The target is a TMhelix-containing protein from an unclassified member of the Caudoviricetes, and the sequence used here may be a single domain of it.

Target sequence: MIKWIAELFRCKFYDDKEEGGSFTFYSGDYISDIYHIIKIEGEDVTYLKTWYGYQLGSPVTVSKRKFKLLVVGGEYHGRDYLYAWRK

Starting binder: SSEERAQALINDSQEKADALLAEAREAGEKGDMKGLEDVTETKFKALIAEQKKKVKASNLSPEEKQQTVLDILDIFEDLVDKLMAVVQAAQ

Structure prediction before any mutation:
């Protein structure tokens, strides 16, 4: 079960994570944060963080490794997923 | 100041990263692969979540919180390399 750390070390972005997909974090029954994948280009991921649909800052570009660390424990949703509070 | 509050969170994260690495090195020296797996897969993930929660609860602006998390993740990226070295040496 050391697969996760080895994947981080090799800077691999496993699974078919896609532009428009997102990672959701919960506080109890409530969604606390969503990290929206805006762009995946080479070793870079650009994301936008929202809280209940409100943008909490500007889009940020980070390495794939840093992004995997950022979203650890989050629930992944593909680009077609509809959040209940989305606009 | 907000810079001092952000730096305190960063320093706390460095201390905890160092402690986790020490635990991993001890497990590796003993050949305790189950303990090493626990550090690298369970405790590290929990530490990341814990420190993000601390930053979220802090008295910082949203922009400062985001930058503070990114600064903490620089520490954890370095930890990934160090933990992997321990794992490789133990195998």
């Amino acid at each position: 079960m050391i697969k996760w750390i080895a994947e981080l070390f090799r800077c691999k972005f496993y699974d078919d994570k896609e532009e428009g997909g997102s990672f959701t974090f919960y506080s109890g029954d409530y969604i606390s944060d969503i990290y929206h994948i805006i762009k995946i280009e080479g070793e870079d991921v650009t994301y936008l963080k929202t809280w209940y649909g409100y943008q909490l800052g500007s889009p940020v570009t980070v390495s794939k490794r840093k992004f995997k660390l950022l979203v650890v424990g989050g629930e992944y949703h593909g680009r077609d997923y509809l959040y209940a509070w989305r606009k | 100041s907000s810079e001092e509050r952000a730096q305190a969170l960063i320093n706390d994260s460095q201390e905890k990263a160092d402690a986790l690495l020490a635990e991993a090195r001890e497990a590796g020296e003993k050949g305790d692969m189950k303990g090493l797996e626990d550090v690298t897969e369970t405790k590290f993930k929990a530490l990341i979540a814990e420190q993000k929660k601390k930053v979220k609860a802090s008295n910082l602006s949203p922009e400062e919180k985001q930058q503070t998390v990114l600064d903490i993740l620089d520490i954890f990226e370095d930890l990934v390399d160090k933990l992997m070295a321990v794992v490789q040496a133990a195998q």

The site combines a hydrophobic N-terminal stretch of the target (I2, W4, I5, L8, F9) with a later helix, where the basic R65 and K66 lie beside L69 and L70, followed by V72 in a loop. Strand residues such as S32, D33 and V60 border it. The 91-residue minibinder meets this surface with its second helix, which includes positions 33 to 56, and its third, which includes positions 62 to 88. However plausible, all structures and binding effects here are computed, not measured. Each step modifies the template, meaning the best design so far.

## Step 1: K53→R

Binder K53, on the second helix, has no lasting contact with the target. In the prediction, K53→R appears to have no effect on binding, so the template stays. Arginine finds no partner either, which probably explains why exchanging one positive side chain for another matters so little.

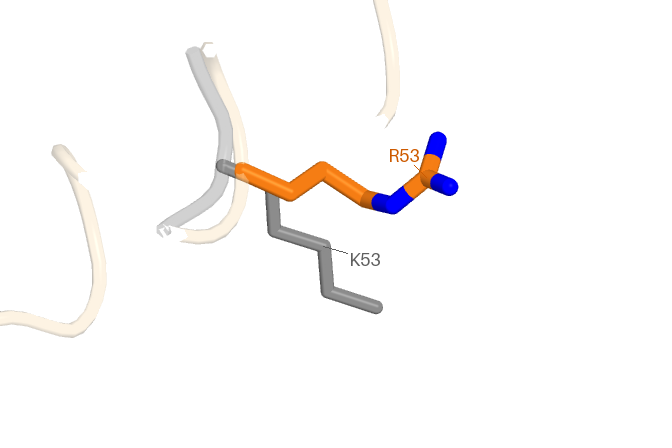
K53→R, with the old side chain gray and the new one orange; target residues, blue in other close-ups, are too distant to be drawn. Dashes in these pictures mark polar contacts in a single prediction; the text follows the consensus of the predictions, so the two can differ.

## Step 2: E41→I + I48→W + L70→W

Binder E41 lies against target M1, I2 and W4 and hydrogen-bonds to the I5 backbone. Binder I48 covers target L69 and V72, while binder L70 only grazes the site. The combination is likely a setback for predicted binding and is dropped. The tryptophans hydrogen-bond to the target's L69 backbone and Y47, but I41 keeps only target W4 and the binder shifts. The added bulk may pull it off parts of the N-terminal patch.

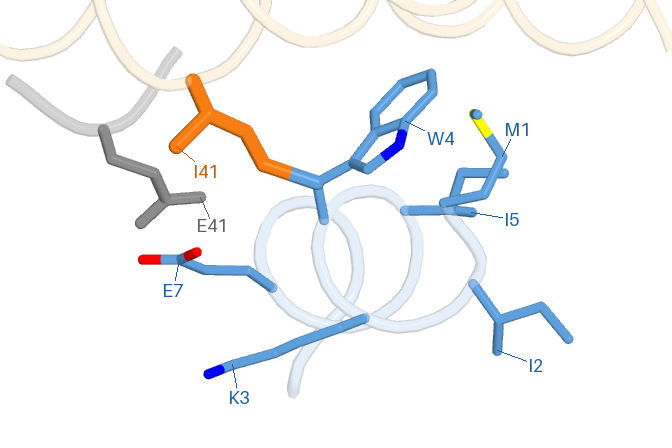
E41→I beside target M1, I2, K3, W4, I5 and E7.

## Step 3: K45→M + I48→L + L73→P + Q88→G

Binder K45 rests on target W4 and V72, I48 on target L69 and V72, and L73 on target K66, L69 and L70; Q88 skims target F9. Following these substitutions, the modelled complex shows greatly impaired binding, and the template stands. L48 keeps its partners, but M45 trades target W4 for F13 and P73 loses target L69. Proline and glycine may also destabilize the third helix.

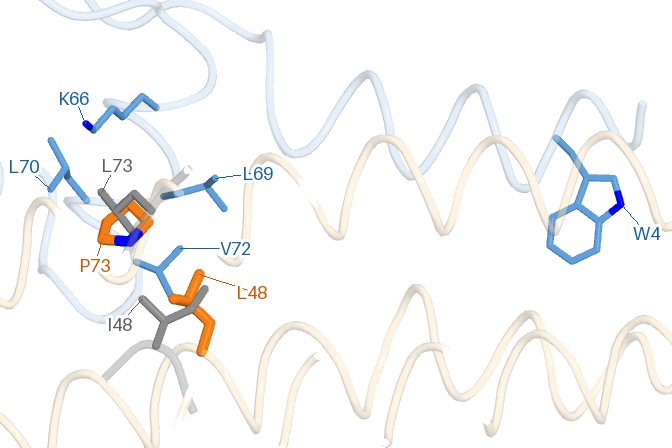
L73→P + I48→L with target W4, K66, L69, L70 and V72.

## Step 4: E41→Q + F44→M + K45→H + V69→L

Binder E41, F44 and K45 all touch target W4, with F44 also reaching target I5 and L69; binder V69 brushes target L70. The predicted interface afterwards is plausibly far less stable, and the variant is discarded. M44 and H45 merely graze target L8. Thinner packing around W4 probably outweighs the new leucine's contact with target L70.

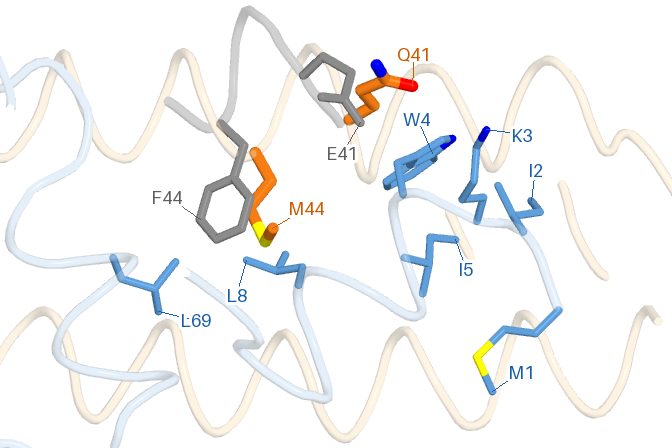
E41→Q + F44→M near target M1 to I5, L8 and L69.

## Step 5: K52→F + L73→A + E77→W

Binder K52 hydrogen-bonds to the target's L70 backbone, L73 covers target K66, L69 and L70, and E77 bonds to target S63 while touching R65, K66 and L69. The computed verdict is strongly detrimental, leaving the template in place. No reliable binding arrangement emerges, so contacts cannot explain the result. Shrinking a central leucine while replacing two polar partners with large rings may spoil the fit.

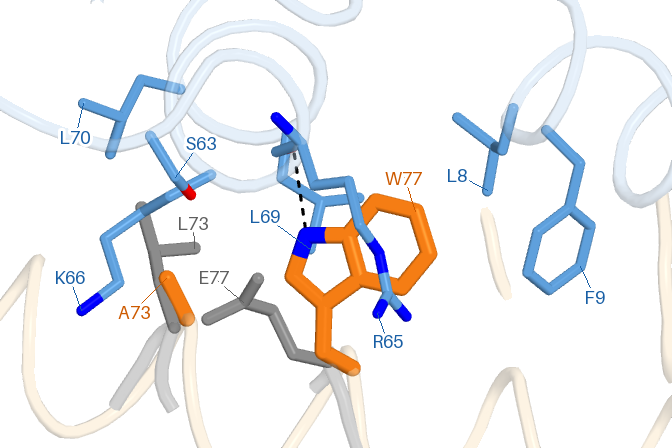
E77→W + L73→A with target L8, F9, S63, R65, K66, L69 and L70.

## Step 6: E77→D

Binder E77, on the third helix, bonds to target S63 and touches target R65 without forming a salt bridge. E77→D appears to improve predicted binding, and the variant becomes the template. Aspartate gives up the S63 bond but gains a salt bridge and a backbone hydrogen bond with target R65. Being one methylene shorter, it probably presents its charge at a better distance from the arginine.

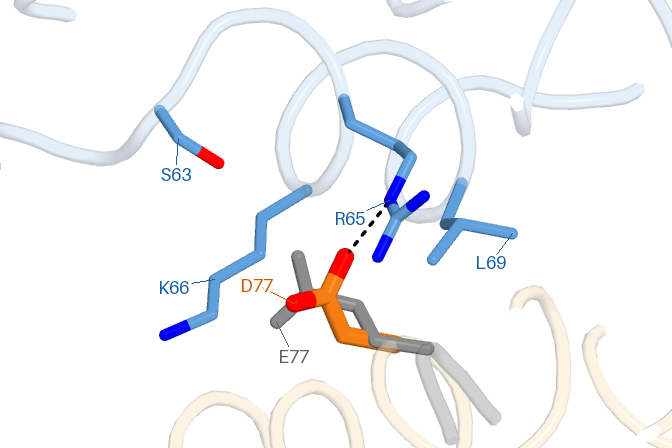
E77→D among target S63, R65, K66 and L69.

## Step 7: E37→D + F76→S + D77→Q + V80→I

Binder E37 touches target I2, F76 skims target L69, D77 pairs with target R65, and V80 nestles among target I5, L8, F9, R65 and L69. This set is a likely setback in the model and is not kept. Neutral Q77 loses the salt bridge, and I80 retains only target I5 and L8. Both lose target R65, a plausible source of the decline.

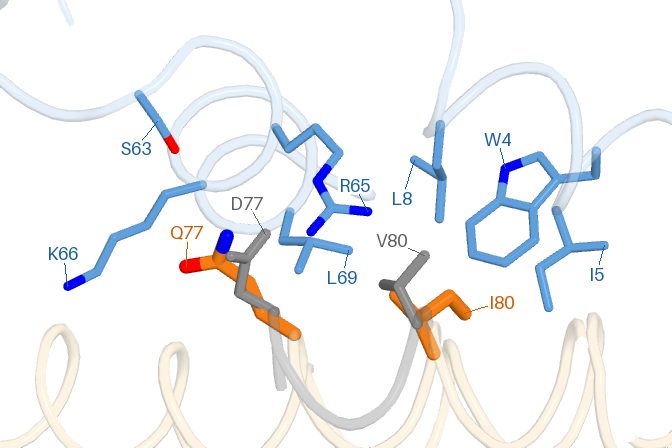
V80→I + D77→Q with target W4, I5, L8, S63, R65, K66 and L69.

## Step 8: K45→P

Binder K45 spans target W4 and V72. Following K45→P, the complex shows impaired predicted binding, so lysine stays. Proline reaches only W4, and neighboring binder F44 and I48 both lose target L69. Lacking a backbone amide hydrogen, proline probably distorts the second helix, so this need not mean that the positive charge matters.

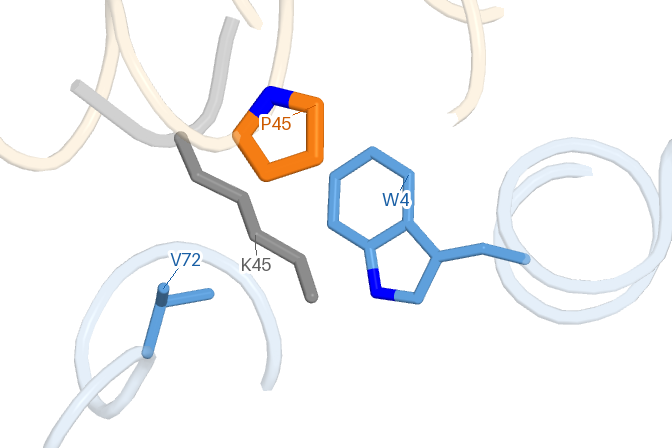
K45→P beside target W4 and V72.

## Step 9: E41→Q + F44→A + K45→G + L83→Q

Binder E41, F44 and K45 surround target W4, with E41 now hydrogen-bonding to the target backbone at K3 and W4. Binder L83 touches target I5. The modelled interface after these substitutions is plausibly less stable, and the template holds. Q41 and A44 still touch target W4, and Q83 target I5, but the bonds from position 41 vanish and G45 contacts nothing. The smaller side chains likely leave hydrophobic surface uncovered.

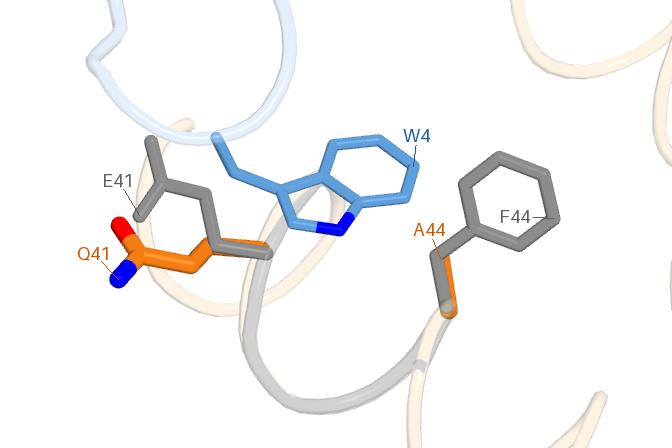
E41→Q + F44→A at target W4, with the old binder laid onto the new pose.

## Step 10: L36→I + E41→Y + K45→A + L83→V

All four binder positions meet the target's N-terminal patch: L36 at I2, E41 at I2, W4 and the nearby backbone, K45 at W4, and L83 at I5. The prediction rates the variant highly detrimental, and it is dropped. Y41 lies against target W4 and L8 without the backbone bonds, while the other three largely disengage. Reduced coverage of this patch is the probable cause.

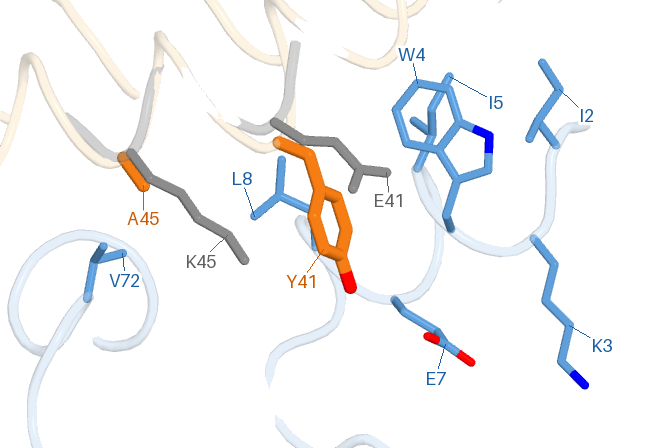
E41→Y + K45→A near target I2 to I5, E7, L8 and V72.

## Step 11: A49→V + L73→I + M84→Y

Binder A49 has no steady partner, L73 touches target L69 and L70, and M84 covers target I5, A6 and F9. Together the substitutions appear to improve computed binding, and all enter the template. V49 reaches target V72, I73 adds target K66, and Y84 keeps methionine's partners with an aromatic ring. Fuller nonpolar packing may explain the gain, though no single substitution can be credited.

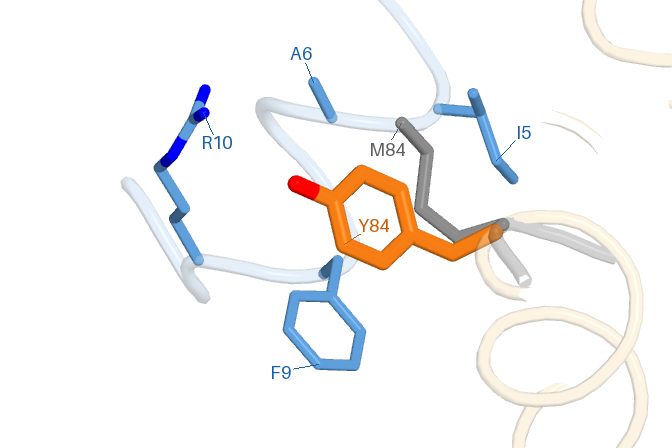
M84→Y against target I5, A6, F9 and R10.

## Step 12: K52→L + K56→S + Y84→Q

Binder K52 touches target F25 and bonds to the target backbone at L70 and V72. K56 engages target Y26, S32 and D33, and Y84 covers target I5, A6 and F9. The trio is likely a setback for modelled binding and is left out. L52 loses the backbone bonds, S56 manages only a hydrogen bond to target D33, and Q84 keeps only target F9. Polar and nonpolar losses probably add up.

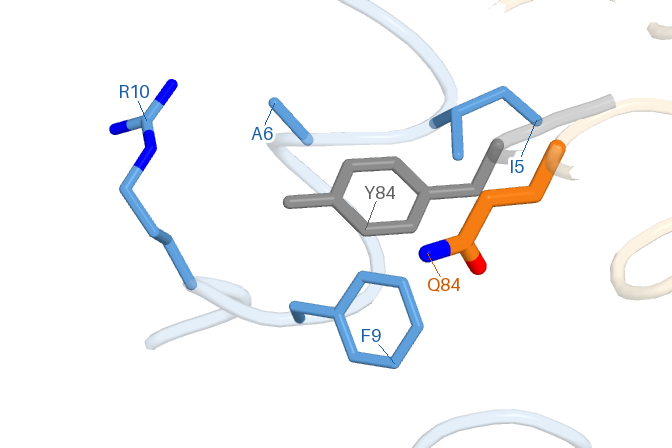
Y84→Q against target I5, A6, F9 and R10.

## Step 13: E37→R + K45→A + V80→D

Binder E37 contacts target I2, K45 spans target W4 and V72, and V80 fills the largely hydrophobic pocket around target I5, L8 and F9. Following these substitutions, the computed complex shows severely impaired binding; the template is unchanged. R37 moves to target W4, while A45 and D80 hardly reach the target. The cost of burying a carboxylate at position 80 plausibly contributes, even with target R65 nearby.

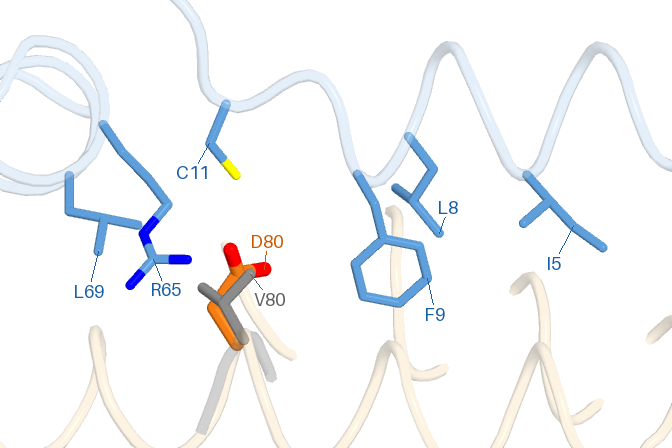
V80→D among target I5, L8, F9, C11, R65 and L69.

## Step 14: E41→R

In the current template, binder E41 only leans on target W4. The predicted interface after E41→R is plausibly as stable as before, and glutamate is retained. Arginine makes the same contact, suggesting that here the side chain's aliphatic stem counts for more than its charge.

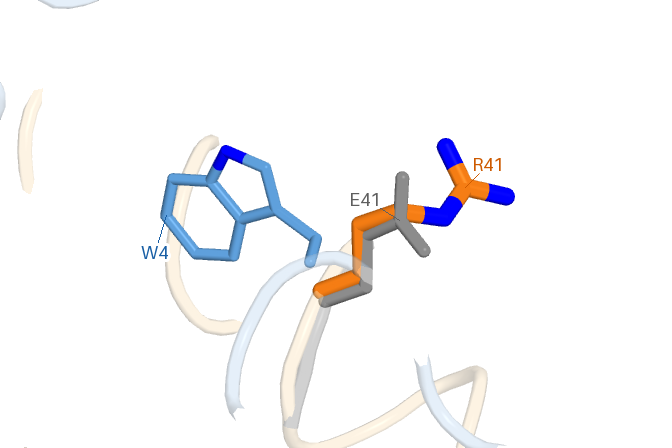
E41→R beside target W4.

## Step 15: E41→D + V49→R + D77→L + Y84→M

Binder E41 touches target W4, V49 touches target V72, D77 pairs with target R65, and Y84 covers target I5, A6 and F9. The modelled verdict is detrimental, so nothing carries forward. R49 and M84 preserve the earlier contacts, but the shorter D41 scarcely reaches target W4, and L77 lies against target R65 without balancing its charge. Those two losses are the likelier causes.

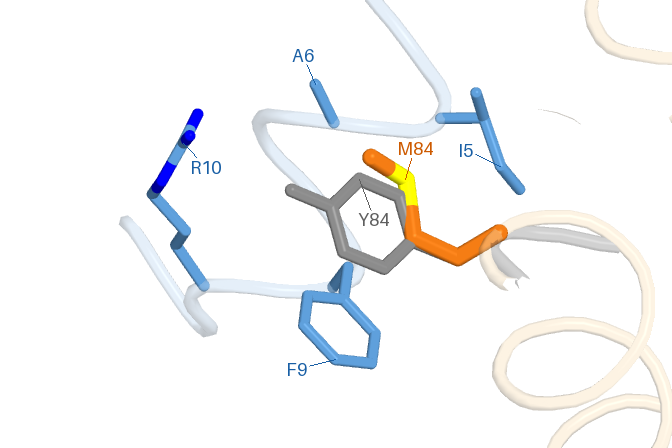
Y84→M with target I5, A6, F9 and R10.

## Step 16: K45→P + K56→N + I73→L + Y84→E

Binder K45 spans target W4 and V72, K56 pairs with target D33, I73 covers target K66, L69 and L70, and Y84 covers target I5, A6 and F9. The set appears to impair predicted binding and is discarded. L73 keeps the same partners, but N56 and E84 disengage and P45 only brushes target V72. Lost contacts on both helices, perhaps with distortion from proline, could account for this.

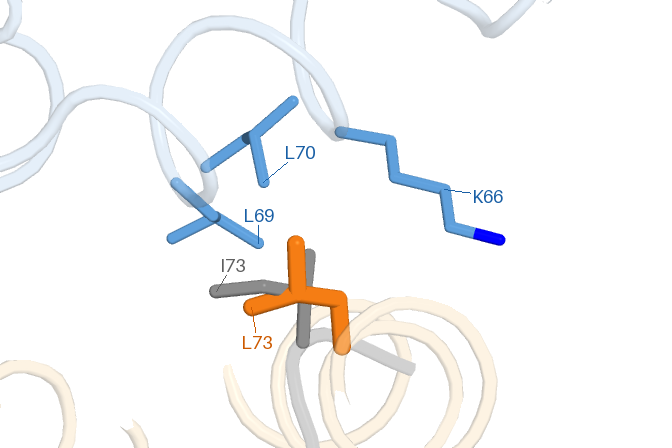
I73→L against target K66, L69 and L70.

## Step 17: D77→N + V80→T + L83→E

Binder D77 forms a salt bridge with target R65, V80 occupies the hydrophobic pocket, and L83 touches target I5. By prediction this is likely a wash, and the template stays. N77 and T80 both hydrogen-bond to target R65, T80 keeps valine's nonpolar partners, and E83 still touches target I5. Threonine's valine-like shape and the new bonds may offset the missing salt bridge.

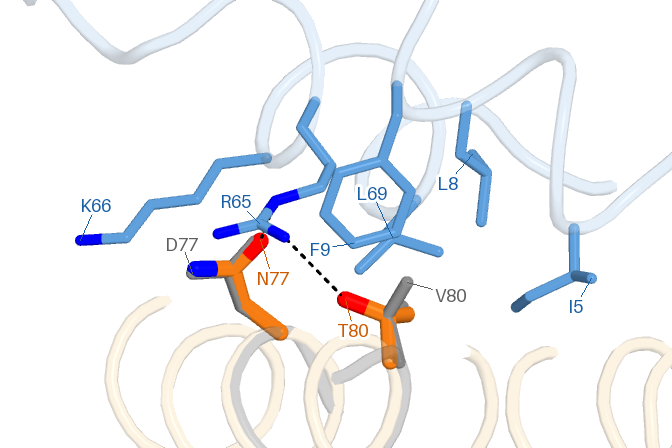
V80→T + D77→N with target I5, L8, F9, R65, K66 and L69.

## Step 18: M33→Y + L36→M + I48→Y + D74→T

Binder M33 skims target I2 and L36 rests on it, I48 touches target V72, and D74 pairs with target K66. Following these substitutions, the modelled complex shows much weaker binding, and they are dropped. Y48 bonds to the target's L69 backbone, but Y33 and M36 lack partners, and the salt bridges to target K66 and D33 disappear. Besides the charge lost at 74, the large ring at 48 may displace its neighbors.

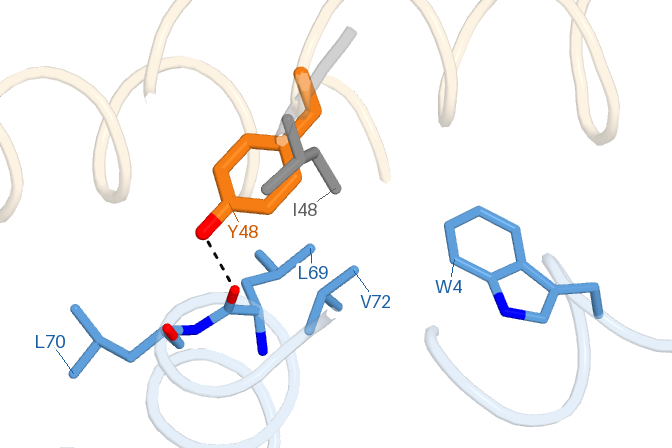
I48→Y near target W4, L69, L70 and V72.

## Step 19: K52→N + V69→E + D78→E + V87→I

Binder K52 touches target F25 and bonds to the target backbone at L70 and V72. V69 grazes target Y35 and L70, D78 has no partner, and V87 touches target I2. The computed interface afterwards is plausibly more stable, making this the template. E69 hydrogen-bonds to target Y35 and forms a salt bridge with target K49, I87 adds target I5, and binder E41 regains its backbone bonds. N52 makes only glancing contact and E78 none. The gains probably outweigh the lysine's lost bonds, though their shares cannot be separated.

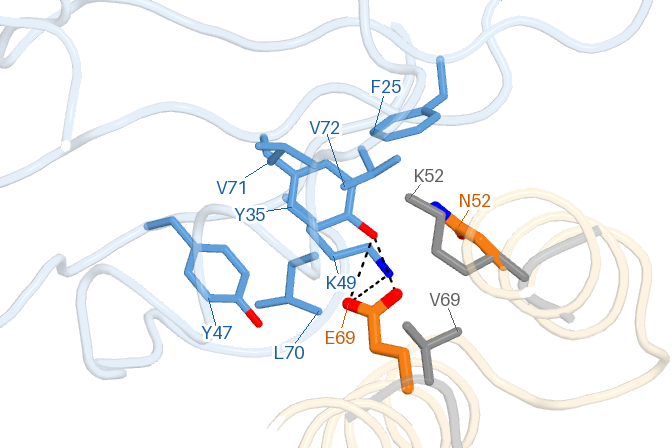
K52→N + V69→E with target F25, Y35, Y47, K49 and L70 to V72.

## The design and its interface

The best design carries A49→V + K52→N + V69→E + L73→I + E77→D + D78→E + M84→Y + V87→I. It is predicted to bind far better than the starting binder, with a confidently modelled interface.

Final binder: SSEERAQALINDSQEKADALLAEAREAGEKGDMKGLEDVTETKFKALIVEQNKKVKASNLSPEEKQQTELDIIDIFDELVDKLYAVIQAAQ

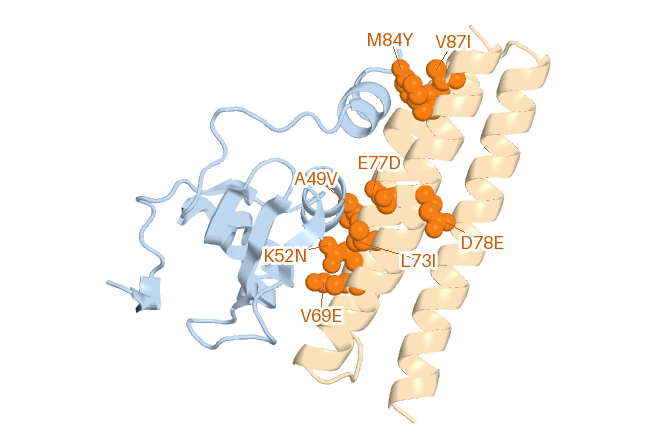
The whole final complex, with the target pale blue, the binder pale orange and side chains that differ from the start as orange spheres.

The predictions favor broad nonpolar coverage from two helices. On the second, binder F44 and the long stems of E41 and K45 cover target W4, L36 meets target I2, and medium-sized I48 and V49 meet target V72. On the third, they favor an aliphatic residue at 73 against target L69 and L70, a valine-sized one at 80, a large, mostly nonpolar one at 84 over target A6 and F9, and a branched one at 87 against target I2 and I5.

Around this core, they favor complementary charges: binder D77 and D81 for target R65, D74 for target K66, E69 for target K49, and K56 for target D33. Aspartate over glutamate at 77 is the only gain isolated by a single substitution, although asparagine is tolerated there alongside T80 and E83.

The predictions disfavor proline within the contacting helices. With less certainty, because these changes come in groups, they also disfavor large aromatics at binder position 48, a negative charge at 80, and trimming the side chains that cover target W4 and I5.